# Side-chain changes in a minibinder against nuclear receptor 2C2-associated protein

The starting design was a helical minibinder of 68 residues, modelled against nuclear receptor 2C2-associated protein from the obscura subgroup of fruit flies. All structures and binding effects described here were computed, and none should be taken as an experimental result.

Target sequence: MNVLTNVKFTCRVSSVLNKDVKQYGKQYMFDQNDDTSWSSDEGTPQWIIMTLDEPQTVTGLSLQFQGGFSGQQFTALVYSHSREGEPTYQETFYPEDINSPQRFYFKDASLTKSCSKIKLVFESMSDLFGRIIVYNFQILS

Starting design: LEGLSQEEAAERIEEVLPEIEEARRASGRDPEVVELRVAKTLEEAGDDPKLGLKYLIRYRNPLRAMAQ

A model of the two together, with the target as the first chain:
Amino acid sequence: MNVLTNVKFTCRVSSVLNKDVKQYGKQYMFDQNDDTSWSSDEGTPQWIIMTLDEPQTVTGLSLQFQGGFSGQQFTALVYSHSREGEPTYQETFYPEDINSPQRFYFKDASLTKSCSKIKLVFESMSDLFGRIIVYNFQILS
Amino acid sequence: LEGLSQEEAAERIEEVLPEIEEARRASGRDPEVVELRVAKTLEEAGDDPKLGLKYLIRYRNPLRAMAQ
Repeated sequence: MNVLTNVKFTCRVSSVLNKDVKQYGKQYMFDQNDDTSWSSDEGTPQWIIMTLDEPQTVTGLSLQFQGGFSGQQFTALVYSHSREGEPTYQETFYPEDINSPQRFYFKDASLTKSCSKIKLVFESMSDLFGRIIVYNFQILS
Repeated sequence: LEGLSQEEAAERIEEVLPEIEEARRASGRDPEVVELRVAKTLEEAGDDPKLGLKYLIRYRNPLRAMAQ
């Protein structure tokens, strides 16, 4: 289900709280530890960029936020290649402001069969200062 | 939290609520927003005070961190 267990990847994020990557860095979205998280700095937008070493067939996403610091609205941009260019698919999602993991499935997964890069752009957060906290992020096949 | 009974967790919740209010003031967050978030957190936890306590501590901690 989670393609990230089957492929090498790199991750970049928009910001990290107080630039403290050791405590709040992107790695904490992938360590399967619900006591550690990526925590952003203030501002809008916040974003995550995932680059996969091998193309993957993807159908959706799983995100677990901290309630009160969730993404209210985000756009997923899916790319068939990792270089600069236009996405092959995009879709906007509206998560609930809760602590439990949430899954988001693409309406037209025929356009996401060969994914090499995904960018999530969080246009608004439940936190009015624009901070987002993510405990877990998975890309679903 | 693993060593707490549900009764002990419920008592700890009463201690954490004023800590959340203190962190709210220090971080400049809106009292109505925080009150709603606390209520939603307890609703999400249901009849499980240990889960409620876990979620409330996880809410308090970033408020404290953002106040600094």

The binder sat mainly against loops of the target. From its second helix, Arg37 formed a salt bridge with target Asp97, while Glu44 lay against target Ile98 and hydrogen-bonded to Asn99 and Ser100. Along the third helix, Lys54 paired with target Asp34, Tyr55 rested on Asn99 and Arg58 met Tyr135. Further along, binder Tyr59, Pro62 and Met66 gathered around target Phe69, and Arg29 reached from a binder loop to target Asp127 and Phe129.

Each mutant was made from, and compared with, the best design up to that point, called the incumbent.

## 1. E44W

The change E44W, in the second helix, was predicted to bind far worse than the starting design. Glutamate had hydrogen-bonded to both the backbone and side chains of target Asn99 and Ser100. Tryptophan kept a bond to Ser100 and lay against Asn99, but lost the backbone bonds and the contact with Ile98. New contacts from binder Tyr55 to target Gln64, and from Arg58 to Asp34, apparently could not compensate.

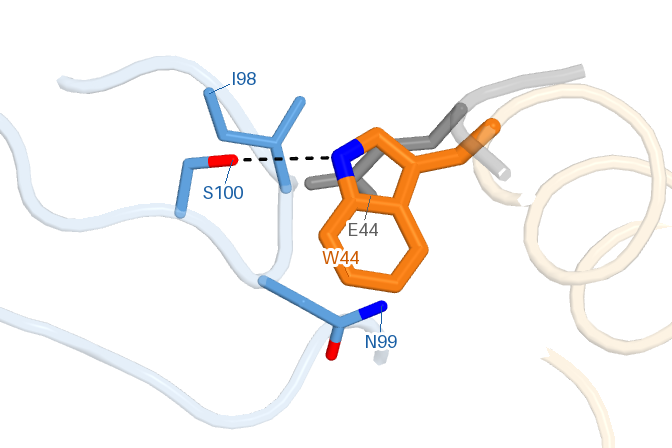
E44W beside target Ile98, Asn99 and Ser100, with the old side chain in gray, the new one in orange and target residues in blue. In every panel, a dashed line is a polar contact in that particular model; only those that persist from model to model count as bonds in the text.

## 2. R29F

R29F came out ahead in the prediction. The loop arginine had formed a salt bridge with target Asp127 and touched Phe129, but it also lay near the like charge of target Arg131. Phenylalanine gave up those partners and settled against Phe69 and Arg131. An aromatic ring can lie favorably against both a phenyl ring and an arginine, so added packing and relief of repulsion may each have helped. This mutant became the incumbent.

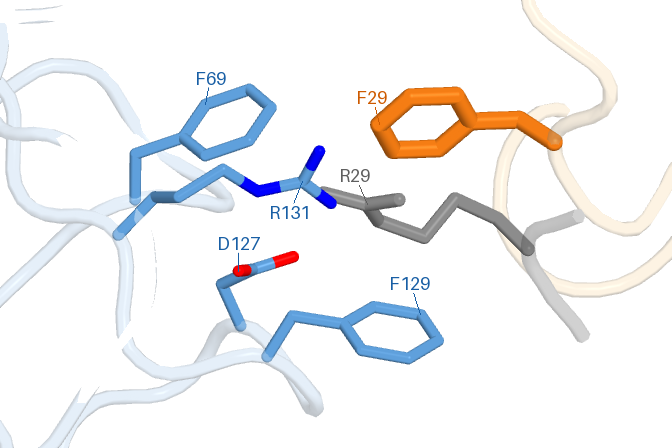
R29F with target Phe69, Asp127, Phe129 and Arg131.

## 3. Y59K

A large predicted loss followed Y59K, in the third helix. Tyrosine had rested against target Phe69, whereas the lysine mutant could not be placed reliably on the target. Its contacts were therefore unknown, although a flexible, charged side chain is plausibly a poor substitute for a ring beside a hydrophobic residue.

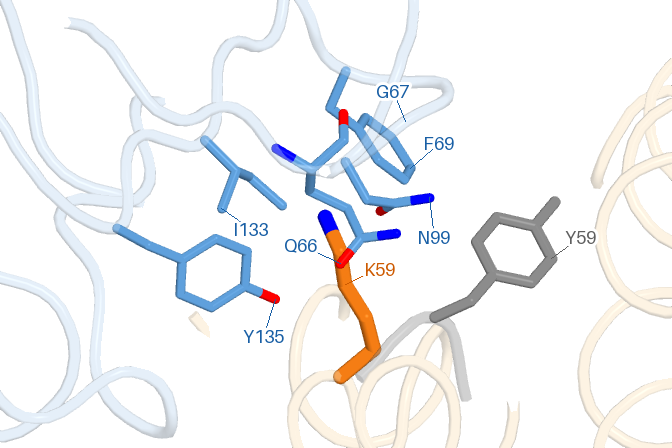
Y59K laid onto the earlier design's pose, with target Gln66, Gly67, Phe69, Asn99, Ile133 and Tyr135.

## 4. Y59F

The change Y59F, which removed only a hydroxyl group, was predicted to bind worse. The ring still met target Phe69, but binder Pro62 lost its own contact with that residue. Since the hydroxyl had shown no hydrogen bond to the target, the cost may have come from a shift in the neighboring packing.

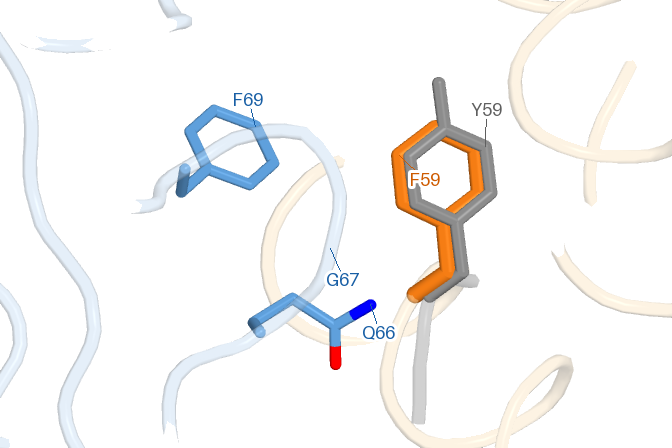
Y59F near target Gln66, Gly67 and Phe69.

## 5. R58V

R58V was predicted to destabilize the complex strongly. From the third helix, arginine had lain along target Tyr135 and hydrogen-bonded to the backbone of Asp34. Valine still touched Tyr135, and its backbone hydrogen-bonded to that residue, but the link to Asp34 was gone. The short side chain probably could not span both partners, and its branching also suits a helix less well.

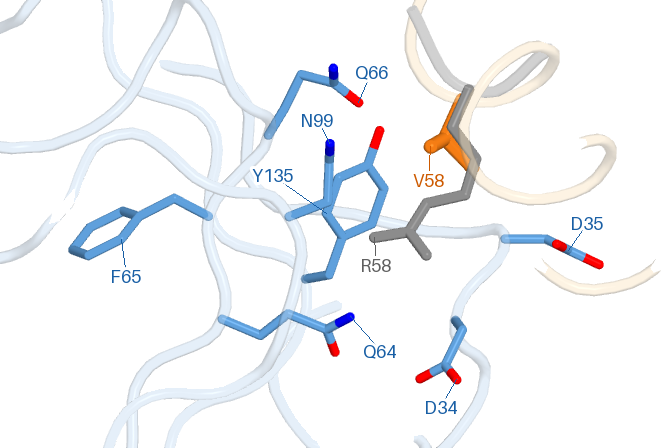
R58V among target Asp34, Asp35, Gln64, Phe65, Gln66, Asn99 and Tyr135.

## 6. K54E

The charge reversal K54E left predicted binding about the same. Lysine, in the third helix, had formed a salt bridge with target Asp34, and glutamate instead put a like charge beside it. The bridge therefore seemed to contribute little, perhaps because water screened the charges. The incumbent retained lysine.

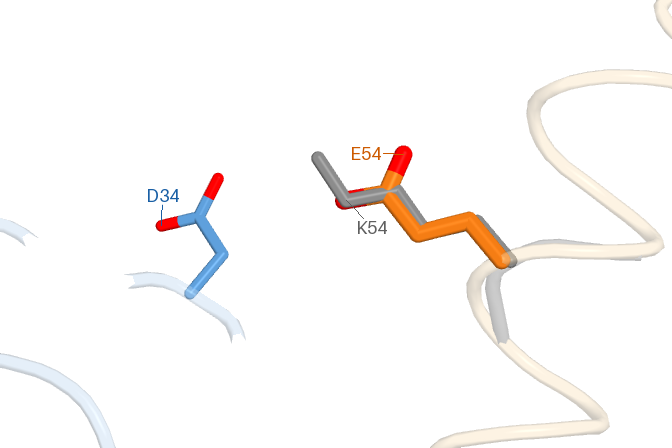
K54E next to target Asp34.

## 7. K54Y

For K54Y, the predicted effect was roughly neutral. Tyrosine exchanged the salt bridge for hydrogen bonds to the backbone of target Asp34 and to Asp35. Together with the glutamate result, this suggested a position tolerant of quite different side chains, where new polar contacts brought no net benefit.

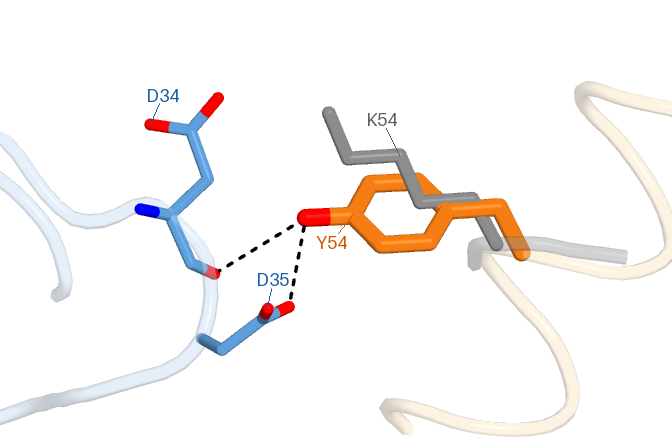
K54Y with target Asp34 and Asp35.

## 8. E44D

E44D came out far behind in the prediction. Aspartate preserved the charge but only grazed target Ile98 and Asn99, and the hydrogen bonds to Asn99 and Ser100 disappeared. Being one methylene shorter, it presumably could not carry its carboxylate to the loop. A negative charge alone was evidently insufficient.

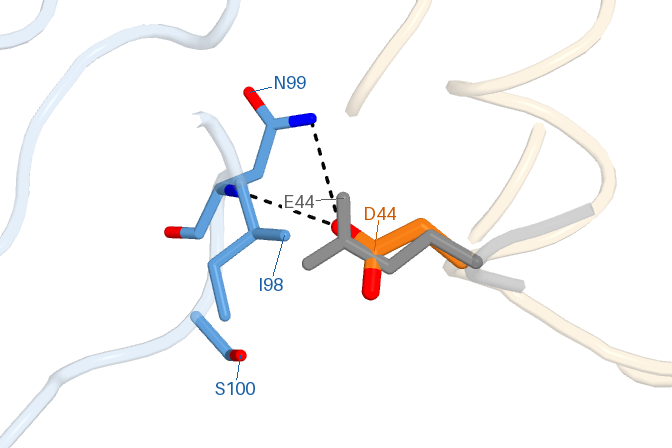
E44D facing target Ile98, Asn99 and Ser100.

## 9. E44W with Phe29 present

Applied to the incumbent carrying Phe29, E44W again gave a large predicted loss. Tryptophan touched target Asn99 and bonded to Ser100, but lacked glutamate's hold on the loop backbone. Binder Tyr55 gained a hydrogen bond to target Gln64, and Arg58 a salt bridge to Asp35. As before, additions elsewhere did not appear to replace what the carboxylate had supplied.

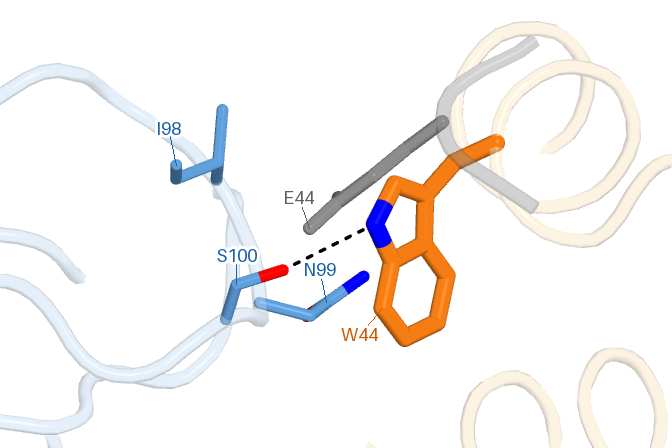
E44W alongside target Ile98, Asn99 and Ser100.

## 10. F29T

The predicted effect of F29T was negative. Phenylalanine had lain against target Phe69 and Arg131, whereas the small, polar threonine made no lasting contact with the target. Because threonine was also uncharged, the result suggested that the ring contributed something beyond removing the original arginine's repulsion.

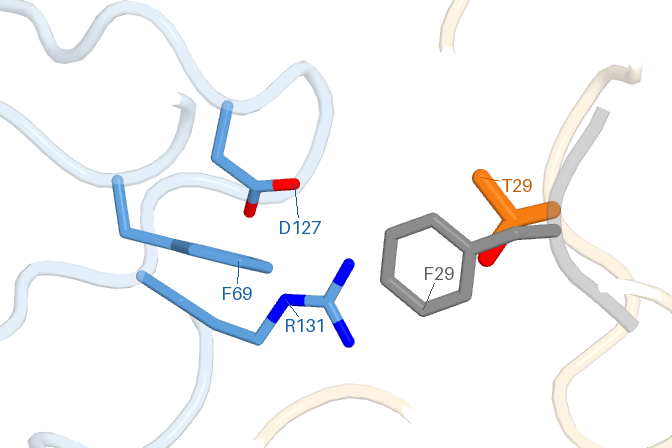
F29T with target Phe69, Asp127 and Arg131.

## 11. Y55W

Y55W made no appreciable difference to predicted binding. Tyrosine, in the third helix, had rested on target Asn99, and the larger tryptophan extended that contact to Ser100. There seemed to be room for either ring, but little to gain from covering more of this polar loop. Tyrosine was kept.

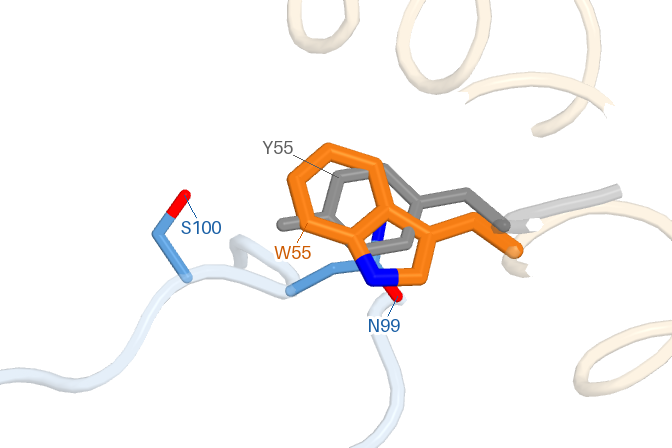
Y55W against target Asn99 and Ser100.

## 12. K54P

With K54P, the binder was predicted to bind much worse. No dependable bound arrangement emerged to compare with the lysine's salt bridge to target Asp34. Losing that bridge was an unlikely explanation, since glutamate and tyrosine had been tolerated. More probably, proline disturbed the third helix, as it restricts the backbone and lacks the amide hydrogen used in helical bonding.

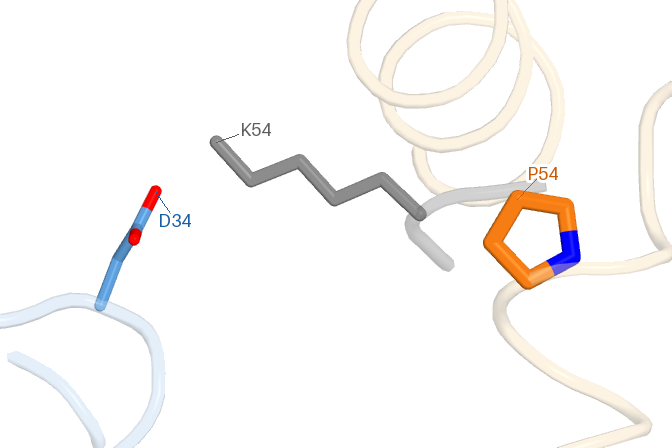
K54P laid onto the earlier design's pose, beside target Asp34.

## 13. L63F

L63F, also in the third helix, produced a large predicted loss. Leucine and phenylalanine each made only glancing contact with target Phe69, so the interface contacts did not explain the result. The bulkier ring may have fitted poorly within the binder itself, but this remained conjecture.

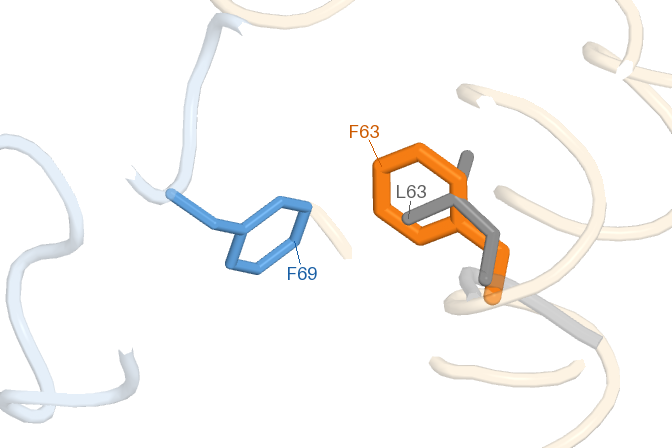
L63F near target Phe69.

## 14. E44I

The change E44I was predicted to destabilize the complex severely, and the mutant's position on the target was left uncertain. Isoleucine has no polar side-chain atoms with which to reproduce glutamate's hydrogen bonds to target Asn99 and Ser100. Taken with tryptophan and aspartate, it pointed to a need for both the carboxylate and the reach of glutamate.

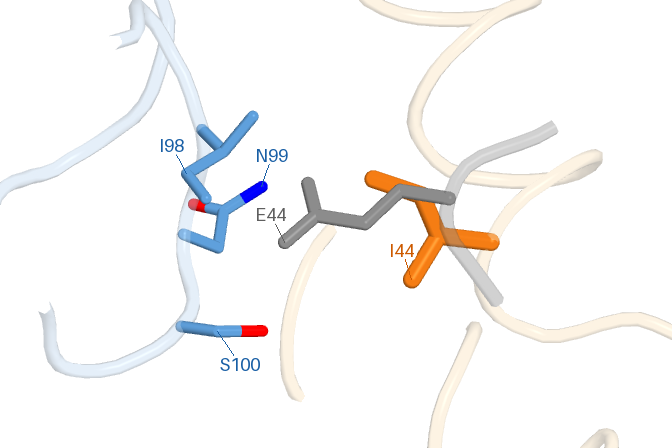
E44I with target Ile98, Asn99 and Ser100.

## 15. P62T

P62T yielded a predicted gain. Proline, in the third helix, had touched target Phe69 and Ile133, and threonine kept these contacts while adding Gln66. Meanwhile, binder Phe29 lost its contact with target Arg131, and Tyr59 eased away from Phe69. The benefit may have come from the added contact, from restoring a backbone amide hydrogen to the helix, or from both. This mutant became the incumbent.

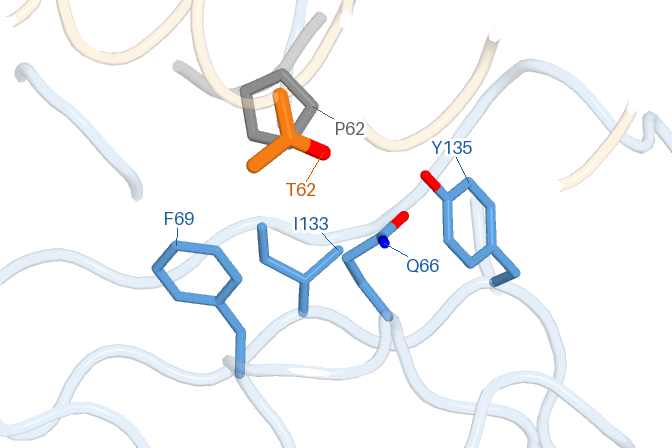
P62T among target Gln66, Phe69, Ile133 and Tyr135.

## 16. Y59F with Thr62 present

In the new incumbent, Y59F came out about level in the prediction. Tyrosine now only brushed target Gln66, Gly67 and Phe69, and phenylalanine lightly touched Gln66 and Gly67. The same change had carried a predicted cost alongside binder Pro62, which suggested that Thr62 made the interface less dependent on position 59. Tyrosine remained in place.

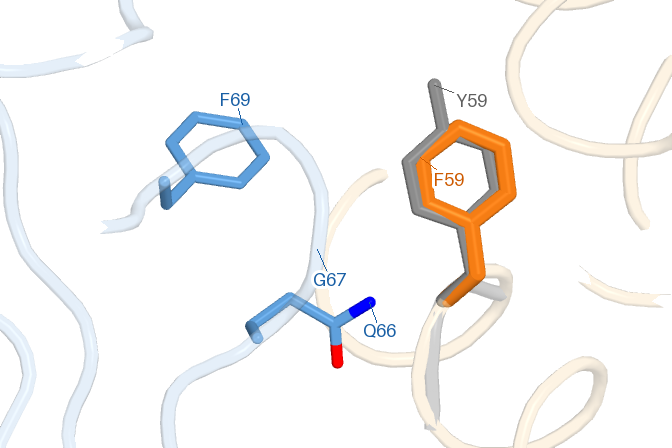
Y59F beside target Gln66, Gly67 and Phe69.

## 17. R58F

R58F was predicted to bind about as well as the incumbent. Arginine had by now formed a salt bridge with target Asp34, in addition to its backbone hydrogen bond and its packing against Asp34 and Tyr135. Phenylalanine lacked the polar bonds but lay against Asp34, Asp35 and Tyr135, while binder Lys54 lost its packing against Asp34. The contrast with valine suggested that reach mattered more than charge, although valine had been tried before Thr62 was introduced. Arginine was retained.

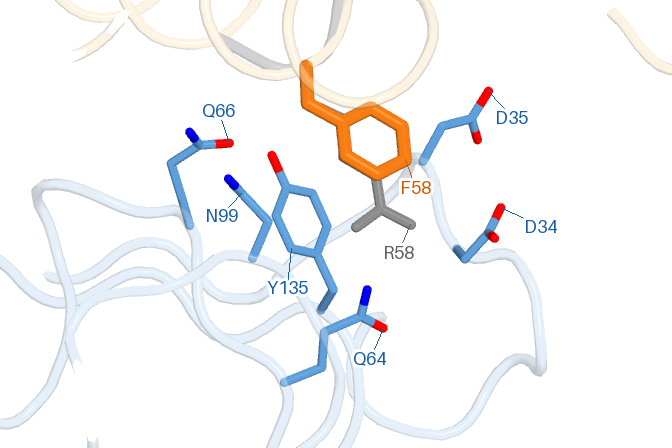
R58F among target Asp34, Asp35, Gln64, Gln66, Asn99 and Tyr135.

## 18. K40E

Predicted binding was essentially unchanged by K40E, in the second helix. Lysine had been only marginally in touch with target Asp97, and glutamate made no persistent contact with the target. The position was probably too peripheral for its charge to matter, and the change was not carried forward.

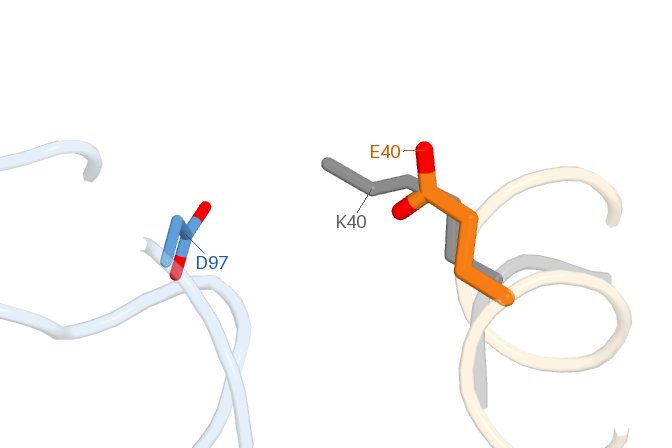
K40E near target Asp97.

## The best design and the target's preferences

The best design combined R29F and P62T, and was predicted to bind far better than the starting design.

Final design: LEGLSQEEAAERIEEVLPEIEEARRASGFDPEVVELRVAKTLEEAGDDPKLGLKYLIRYRNTLRAMAQ

Its interface was modelled with confidence. Binder Phe29, Thr62 and Met66 surrounded target Phe69, with Met66 also meeting Leu17 and Arg131, and Ala65 resting against Tyr24. On the polar side, binder Arg37 held target Asp97, Glu44 and Tyr55 engaged Asn99 and Ser100, and Lys54 and Arg58 paired with Asp34.

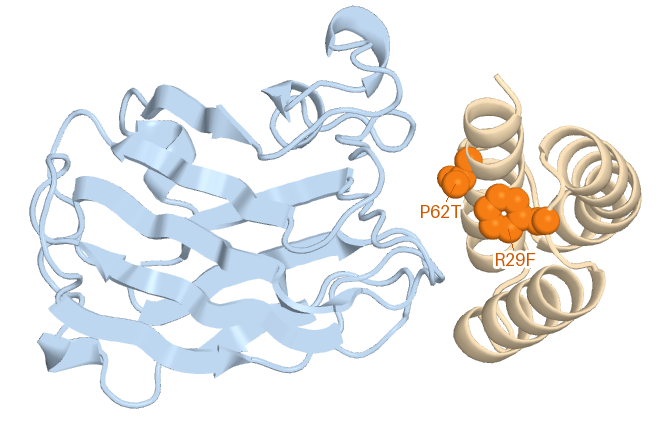
The whole final complex, with the target in pale blue, the binder in pale orange and the side chains that differ from the start as orange spheres.

For this target, the predictions favored a binder that combined precise hydrogen bonding to the Asn99 and Ser100 loop with close packing around Phe69. At binder position 44 they favored glutamate over every alternative tried. Near target Phe69 they favored an aromatic ring at binder position 29, threonine over proline at 62, and a ring at 59, where tyrosine was the safer choice. Position 58 appeared to need a side chain large enough to reach both target Asp34 and Tyr135, whether arginine or phenylalanine. Binder Arg37 and Met66 were part of the interface in both the starting and final designs, but their importance was not tested.

Binder positions 40 and 54 tolerated charge reversal, and 55 accepted a larger ring, all without predicted gain. The predictions argued against shortening or replacing the carboxylate side chain at 44, and against small residues at 29 and 58, lysine at 59, phenylalanine at 63, and proline at either position examined in the third helix.